The target is the bacterial Regulator of RpoS, with the sequence: MDKMKILIAEDNSFSRKFYDTYISGDVFSKQFAVNGFEALEIYGNWKPDILLLDLMMPVMSGQEVLQEIRETRKDIATTIIVSSLSSHRDDVALCARFGVQGYLVKPLNPREISRTLLDLYVKANPRKAPEIEALAKRL

The starting design is a 68-residue minibinder: GLEEALRRYRAAKREVNRLNKKYDRILESREENGDDSEAGEAEQRRTENQHYAALVRLQQAKQALQAQ

Here is the predicted structure of the unmutated complex.
Amino acid sequence: MDKMKILIAEDNSFSRKFYDTYISGDVFSKQFAVNGFEALEIYGNWKPDILLLDLMMPVMSGQEVLQEIRETRKDIATTIIVSSLSSHRDDVALCARFGVQGYLVKPLNPREISRTLLDLYVKANPRKAPEIEALAKRL
Amino acid sequence: GLEEALRRYRAAKREVNRLNKKYDRILESREENGDDSEAGEAEQRRTENQHYAALVRLQQAKQALQAQ
């Protein structure tokens, strides 16, 4: 199975290095966006399997990215996982409104992050479970 | 007020920037020296935890500033 494509939209350089370090390069092909506009450009051109999205980006917020993907472009299939520094009821409601497949509170466990992303993807795409289980053996 | 919220935001941002540089130095040093030791891993993890705590404080300061 080819690597899974994950687009990581995160404006904080430490968080991007953290993700680049701990999200497995054997399992994932990774691209990074530092703001919502860049995220939408890569999303449209590269067509990732997973979008890992920080809601608190500058220039174009994660909420605006969600709205563009789900409402303007009518894409309900791309697996979107939101990351946040705190659990907040407004963020949970936002995730439900836009059909977000996962909500992760930072800090993420370095040893578990790749497995967590795969598990969330399988939950959103259950027909992919055999392929993802095989890929997960590379962890 | 606004002035105090700005000062707190700027201080929180400086601390995040400081920890960015510290983390970069730790990663670079470990690569250069081939450091796979438990002590090196512990230092790296401590810095990561400090960084996330600083990011939380920055988020809180940003929210307080936006409430002005």

The site on the target includes the helical residues Phe14, Phe18 and Tyr22, with Ser13 and Lys17 nearby and Asn12, Leu85, Lys106 and Pro107 in the surrounding loops. The binder meets it with Tyr23 and Asp24 from its first helix and with a strip of its second helix running from Gln44 to Gln59. All structures and outcomes here are computed predictions, and none has been checked by experiment. Each candidate is made from the working design, the best one so far, and compared with it.

## Position 42

What does A42R do in the binder's second helix? It is predicted to be tolerated, with about the same affinity, and the working design keeps Ala42. Neither alanine nor arginine makes a lasting contact with the target, so the added charge appears to have no partner.

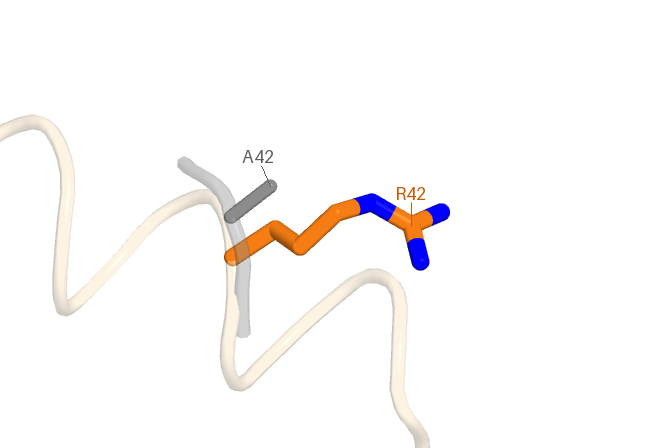
A42R is shown with the old side chain gray and the new one orange; target residues, blue in other close-ups, are too distant to be drawn. Only one of the repeated predictions is pictured each time, with dashes for its possible hydrogen bonds; the text goes by what most predictions agree on, which may be fewer bonds.

## Threonine at 55

How does L55T, in the second helix, fare? Predicted affinity decreases, and leucine stays. The binder's Leu55 rests against the target's Asn12, Phe14 and Leu85, whereas the candidate cannot be placed reliably on the target. Threonine is shorter and more polar, so it probably covers this largely hydrophobic patch less well.

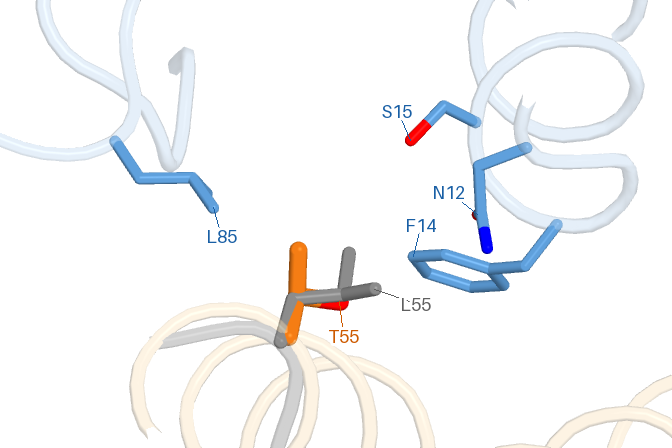
L55T is overlaid on the earlier design's pose, beside the target's Asn12, Phe14, Ser15 and Leu85.

## Phenylalanine at 23

What follows from Y23F in the first helix? It is predicted to impair binding and is not kept. The binder's Tyr23 lies against the target's Phe14, and with phenylalanine no dependable arrangement emerges. Only the hydroxyl is removed, and it has no modelled hydrogen bond to the target, so the contacts do not explain the loss.

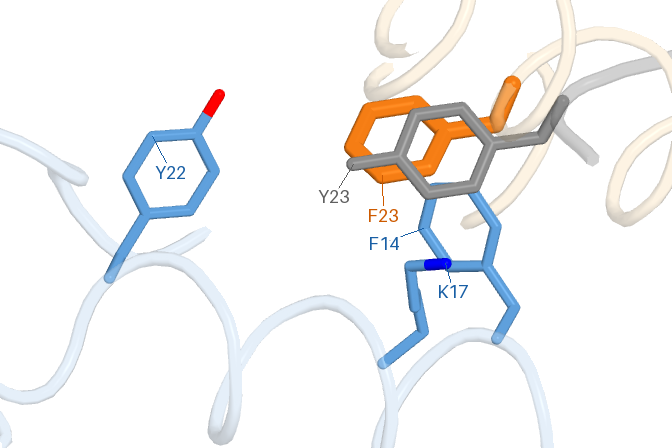
Y23F appears with the target's Phe14, Lys17 and Tyr22.

## Position 51

What happens when H51A shortens a side chain on the second helix? The replacement is predicted to improve binding and enters the working design. Alanine still touches the target's Phe14, as histidine does, and the binder's Asn20 gains a hydrogen bond to the target's Ser13. A small nonpolar side chain may let the helices settle more comfortably around the target's aromatic ring.

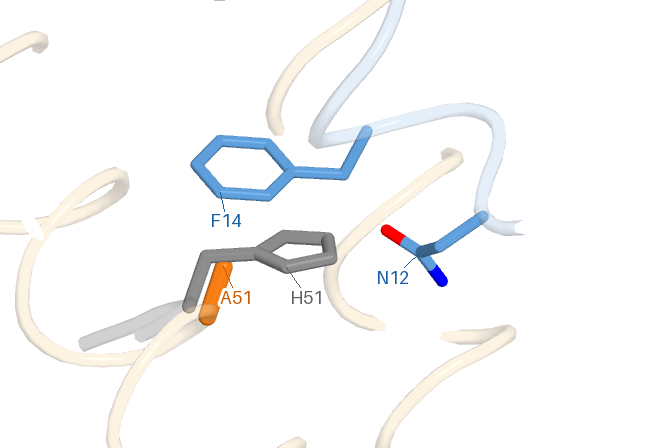
H51A is seen beside the target's Asn12 and Phe14.

## Valine at 23

How does Y23V compare with the working design? Predicted affinity is much lower, so tyrosine remains. The binder's Tyr23 still leans on the target's Phe14, but the candidate has no trustworthy placement. Valine is hydrophobic, yet its short, branched side chain may fail to reach that ring, and it is also less suited to helices.

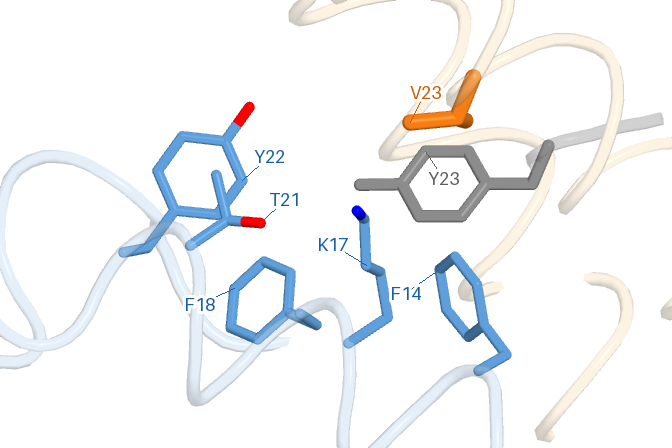
Y23V is drawn with the target's Phe14, Lys17, Phe18, Thr21 and Tyr22.

## Positions 16, 23 and 24

What do V16T, Y23Q and D24E do together on the first helix? They are expected to reduce affinity sharply, and all are dropped. In the working design, Val16 grazes the target's Asn12, Tyr23 meets its Phe14, and Asp24 forms a salt bridge with its Lys17. The candidate's own contacts are uncertain. Losing tyrosine is a plausible cause, given the earlier results, but the replacements cannot be judged separately.

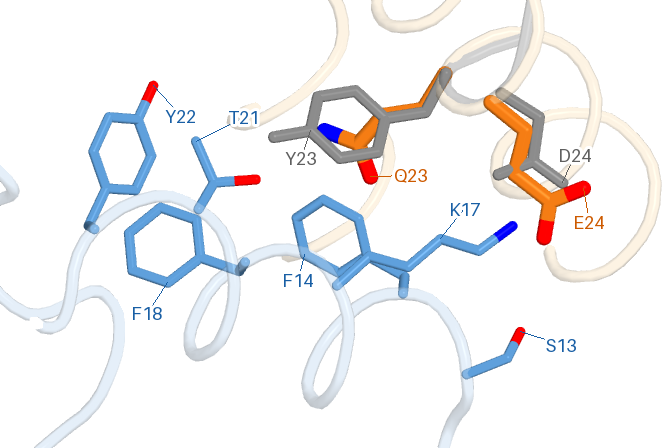
Y23Q and D24E are overlaid on the earlier design's pose, near target residues including Ser13, Phe14 and Lys17.

## Histidine at 48

What is the effect of E48H in the second helix? It is predicted to be severely damaging, and glutamate is retained. The binder's Glu48 lies along the target's Phe14, Phe18 and Tyr22 and hydrogen-bonds to that tyrosine. With histidine, no convincing complex is found. A rigid ring probably cannot match glutamate's combination of a flexible stem for packing and a hydrogen-bond acceptor at the tip.

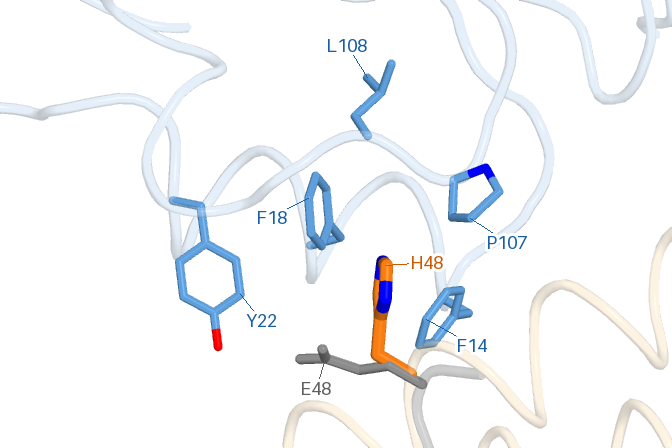
E48H is shown among the target's Phe14, Phe18, Tyr22, Pro107 and Leu108.

## Position 44

How does Q44F, one turn earlier on that helix, turn out? Predicted affinity decreases steeply, and the candidate is set aside. The binder's Gln44 hydrogen-bonds to the target's Tyr22, which a phenylalanine side chain cannot do in the same way. The candidate's position on the target is unresolved, but the loss suggests that a polar partner serves here better than another ring.

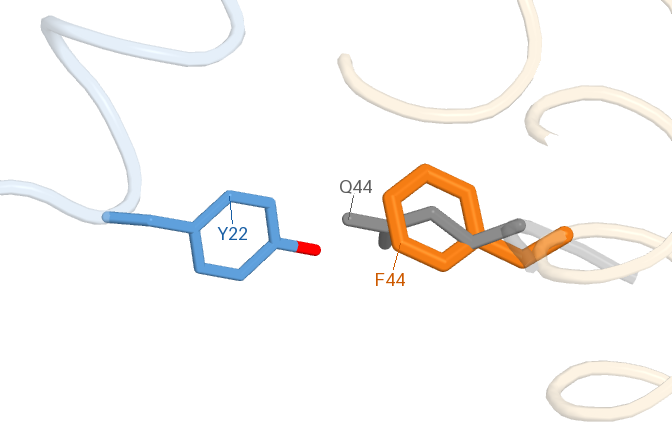
Q44F appears next to the target's Tyr22.

## Phenylalanine at 52

What comes of Y52F in the second helix? Predicted affinity increases, and the replacement joins H51A in the working design. The ring keeps its contacts with the target's Phe14, Phe18, Lys106 and Pro107. It gives up the target's Leu85, against which the binder's Val56 now packs, as in the starting design. Removing the hydroxyl may spare the cost of burying a polar group in mostly nonpolar surroundings.

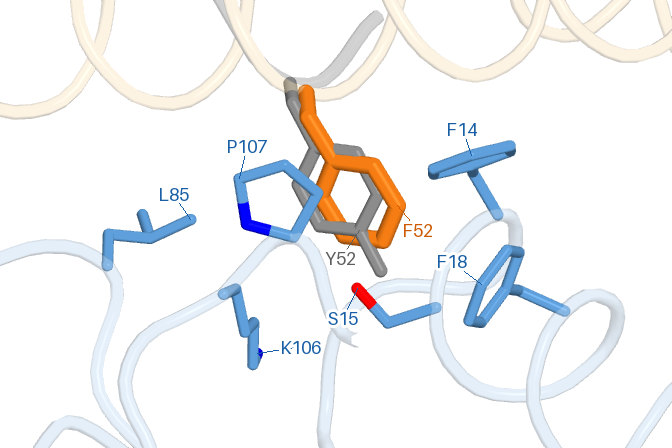
Y52F is drawn among the target's Phe14, Ser15, Phe18, Leu85, Lys106 and Pro107.

## Tryptophan at 55

What does the larger side chain of L55W bring? It is predicted to impair binding greatly and is discarded. Leucine fits against the target's Asn12, Phe14 and Leu85, while the tryptophan candidate finds no well-defined seat. The bulky indole is probably the wrong shape for this space, which suggests that hydrophobicity alone is not enough.

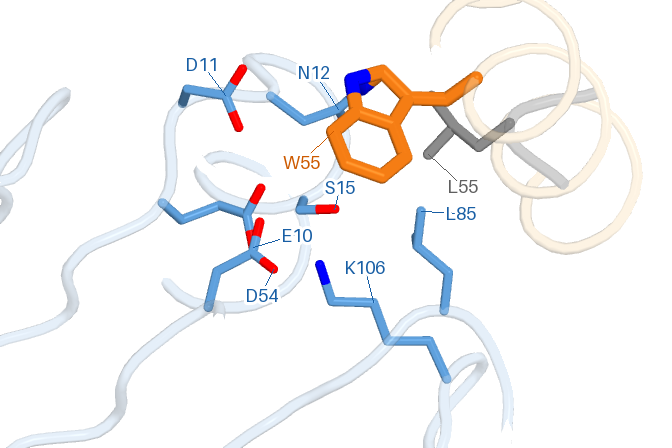
L55W is shown with target residues including Asn12, Ser15, Leu85 and Lys106.

## Position 21

Does K21R, on the first helix, change anything? Predicted affinity is essentially unchanged, and the working design keeps Lys21. The replacement preserves the positive charge, and neither side chain engages the target in a sustained way.

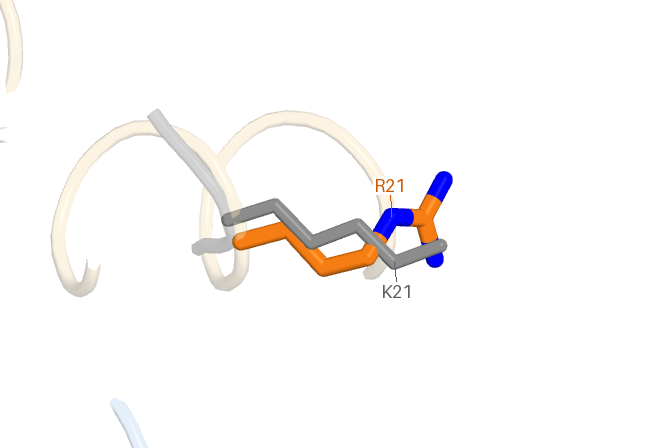
K21R is shown with no target residue near enough to draw.

## Positions 17, 20 and 66

What results from combining N17D, N20D and Q66A? The set is predicted to be advantageous, and all three are carried forward. On the binder's first helix, Asn20 by now only brushes the target's Ser13 and Phe14. Aspartate packs against both, hydrogen-bonds to that serine and forms a salt bridge with the target's Lys17. Binder positions 17 and 66 make no steady contact before or after. The new charge pairing is a plausible explanation, although no candidate isolates N20D.

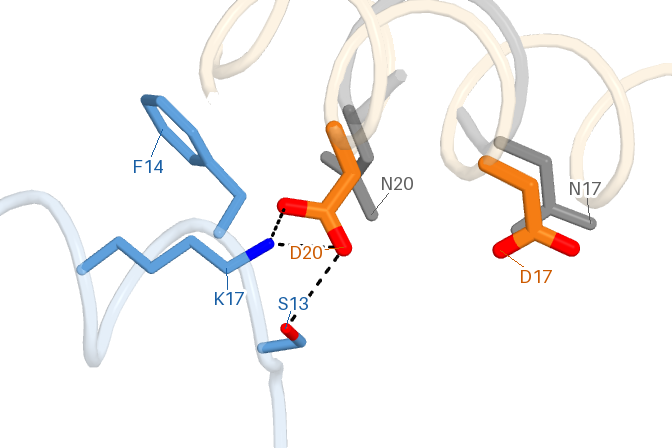
N20D and N17D appear with the target's Ser13, Phe14 and Lys17.

## Isoleucine at 52

How does F52I, which trades a ring for a branched chain, fare? It is expected to reduce affinity, so phenylalanine stays. Isoleucine still reaches the target's Phe14 and Pro107 but loses its Phe18 and Lys106. A close approach of like charges, the binder's Arg45 and the target's Arg111, also disappears, but any relief apparently fails to offset the lost packing.

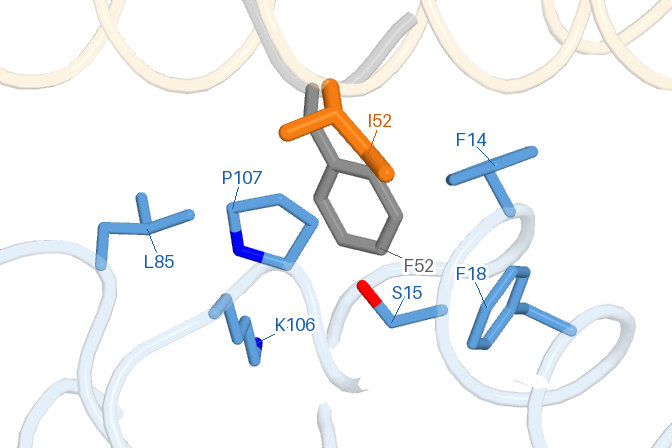
F52I is seen among the target's Phe14, Ser15, Phe18, Leu85, Lys106 and Pro107.

## Glutamine at 48

What happens when E48Q turns an acid into an amide? Predicted affinity is far lower, and the working design is unchanged. Glutamate packs against the target's aromatic cluster and hydrogen-bonds to its Tyr22, whereas the candidate cannot be positioned with confidence. Since the two side chains are nearly the same size, the carboxylate itself seems to matter, perhaps as the stronger hydrogen-bond acceptor.

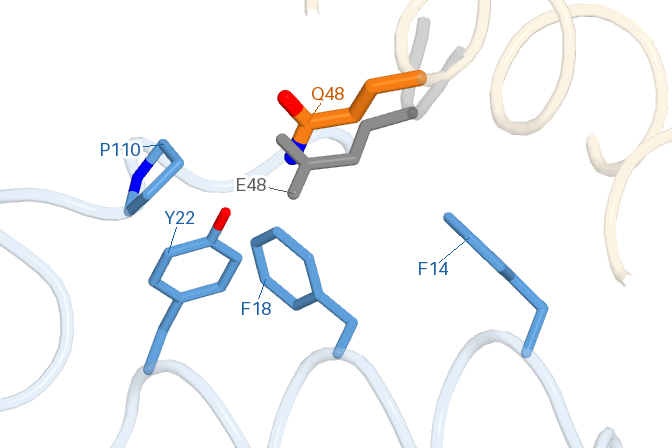
E48Q is drawn beside the target's Phe14, Phe18, Tyr22 and Pro110.

## Positions 48, 55 and 59

How do E48V, L55Q and Q59Y act together on the second helix? They are predicted to be highly damaging, and none is adopted. No reliable complex remains to inspect. Valine cannot make glutamate's hydrogen bond to the target's Tyr22, and glutamine puts a polar group where leucine meets the target's Phe14 and Leu85. The binder's Gln59 only skims the target's Met56, Leu85 and Ser86. The first two replacements are likely suspects, but their shares are unknown.

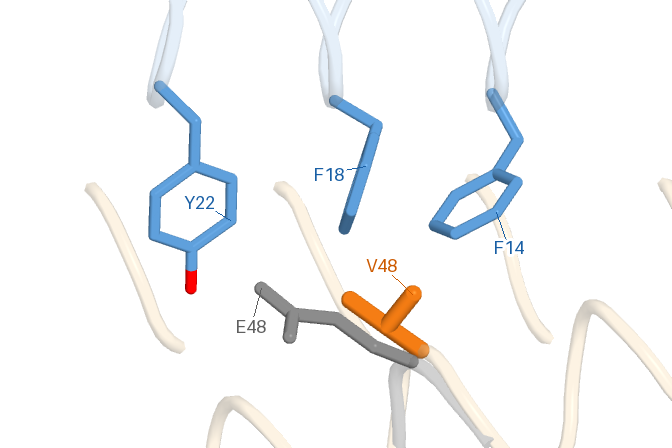
E48V is overlaid on the earlier design's pose, with the target's Phe14, Phe18 and Tyr22.

## Positions 20, 52 and 55

What do D20N, F52Y and L55E produce in combination? Predicted affinity decreases markedly, and the candidate is rejected. Its placement is uncertain, so only the old contacts offer clues. D20N removes the charge paired with the target's Lys17, F52Y returns a hydroxyl to the ring beside its Phe18 and Pro107, and L55E brings a charge toward its Phe14 and Leu85. Any of these could contribute.

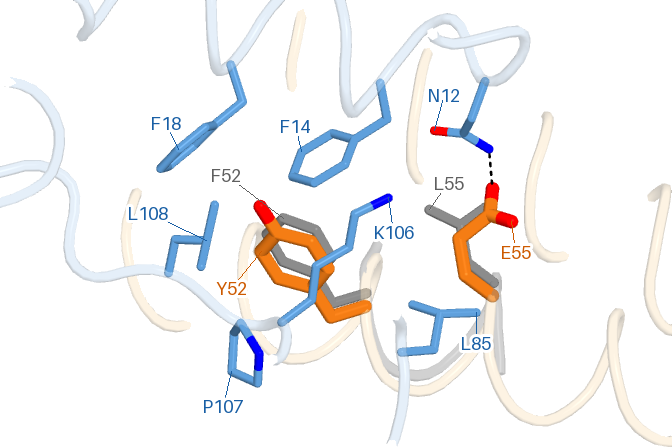
F52Y and L55E are shown with target residues including Asn12, Phe14, Phe18, Leu85 and Pro107.

## Tyrosine at 55

Where does L55Y lead? It is expected to reduce affinity substantially, and leucine is kept. Tyrosine makes new hydrogen bonds to the target's Glu10 and Asp54 and still touches its Asn12 and Leu85, but the contact with its Phe14 is gone. Hydrogen bonds to acidic groups must compete with water, and here they seem a poor exchange for leucine's hydrophobic fit.

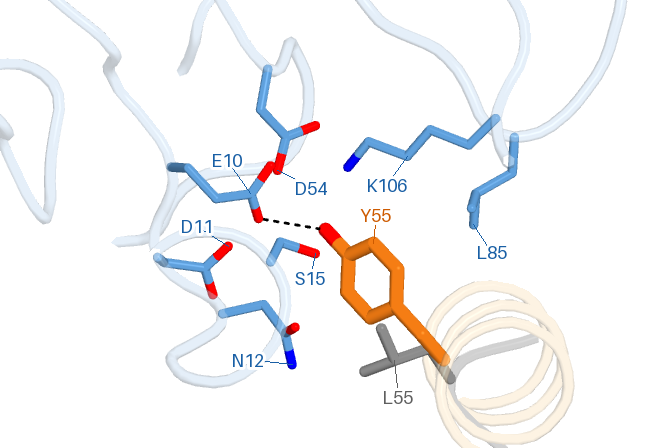
L55Y appears with target residues including Glu10, Asn12, Asp54 and Leu85.

## Position 41

What does the charge reversal E41K do on the second helix? It is predicted to be tolerated, with no clear gain, so the working design keeps Glu41. Glutamate forms a salt bridge with the target's Arg111, while lysine has no stable partner. Meanwhile, the binder's Asp20 gains a hydrogen bond to the backbone of the target's Phe14, and the binder's Arg45 no longer sits close to the target's Arg111. These changes may cancel, or the salt bridge may simply contribute little.

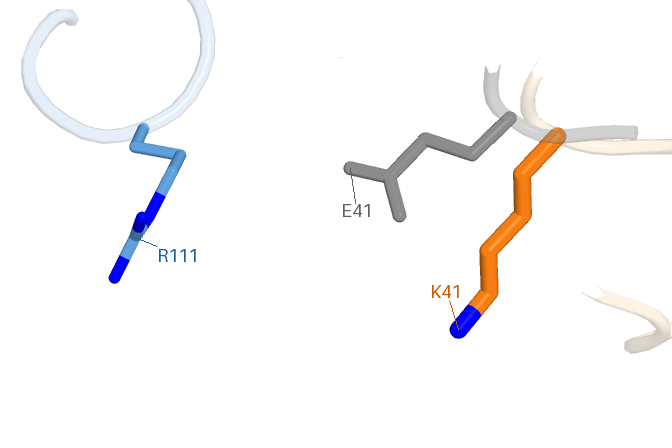
E41K is shown beside the target's Arg111.

## The resulting design

The best design carries N17D, N20D, H51A, Y52F and Q66A, and its predicted affinity is much higher than that of the starting design. Its sequence is: GLEEALRRYRAAKREVDRLDKKYDRILESREENGDDSEAGEAEQRRTENQAFAALVRLQQAKQALAAQ

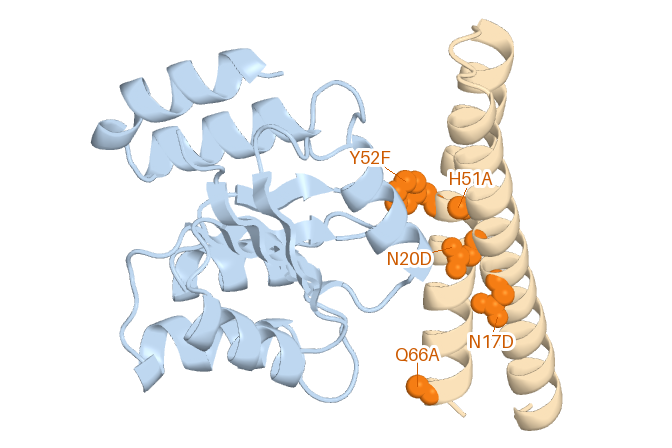
The whole final complex is shown with the target pale blue, the binder pale orange and the side chains that differ from the start as orange spheres.

## What this target wants

The predictions favor a binder that surrounds the target's Phe14 with well-fitted side chains. On the binder, that means tyrosine at 23, a small alanine at 51, phenylalanine at 52 and leucine at 55, with Val56 against the target's Leu85. Similar residues are not interchangeable: removing a tyrosine hydroxyl is favored at 52 but disfavored at 23.

Around this core, the favored design pairs polar groups closely. The binder's Glu48 and Gln44 both hydrogen-bond to the target's Tyr22. Its Asp20 and Asp24 face the target's Lys17, and the former also bonds to the target's Ser13, although the support for Asp20 comes from combined replacements. Binder positions 21, 41 and 42 accept the replacements tried with little predicted effect.

The predictions argue against phenylalanine or valine at binder position 23, phenylalanine at 44, histidine or glutamine at 48, isoleucine at 52, and either a short polar residue or a large aromatic one at 55. They also caution against trading packing on the target's Phe14 for extra hydrogen bonds elsewhere.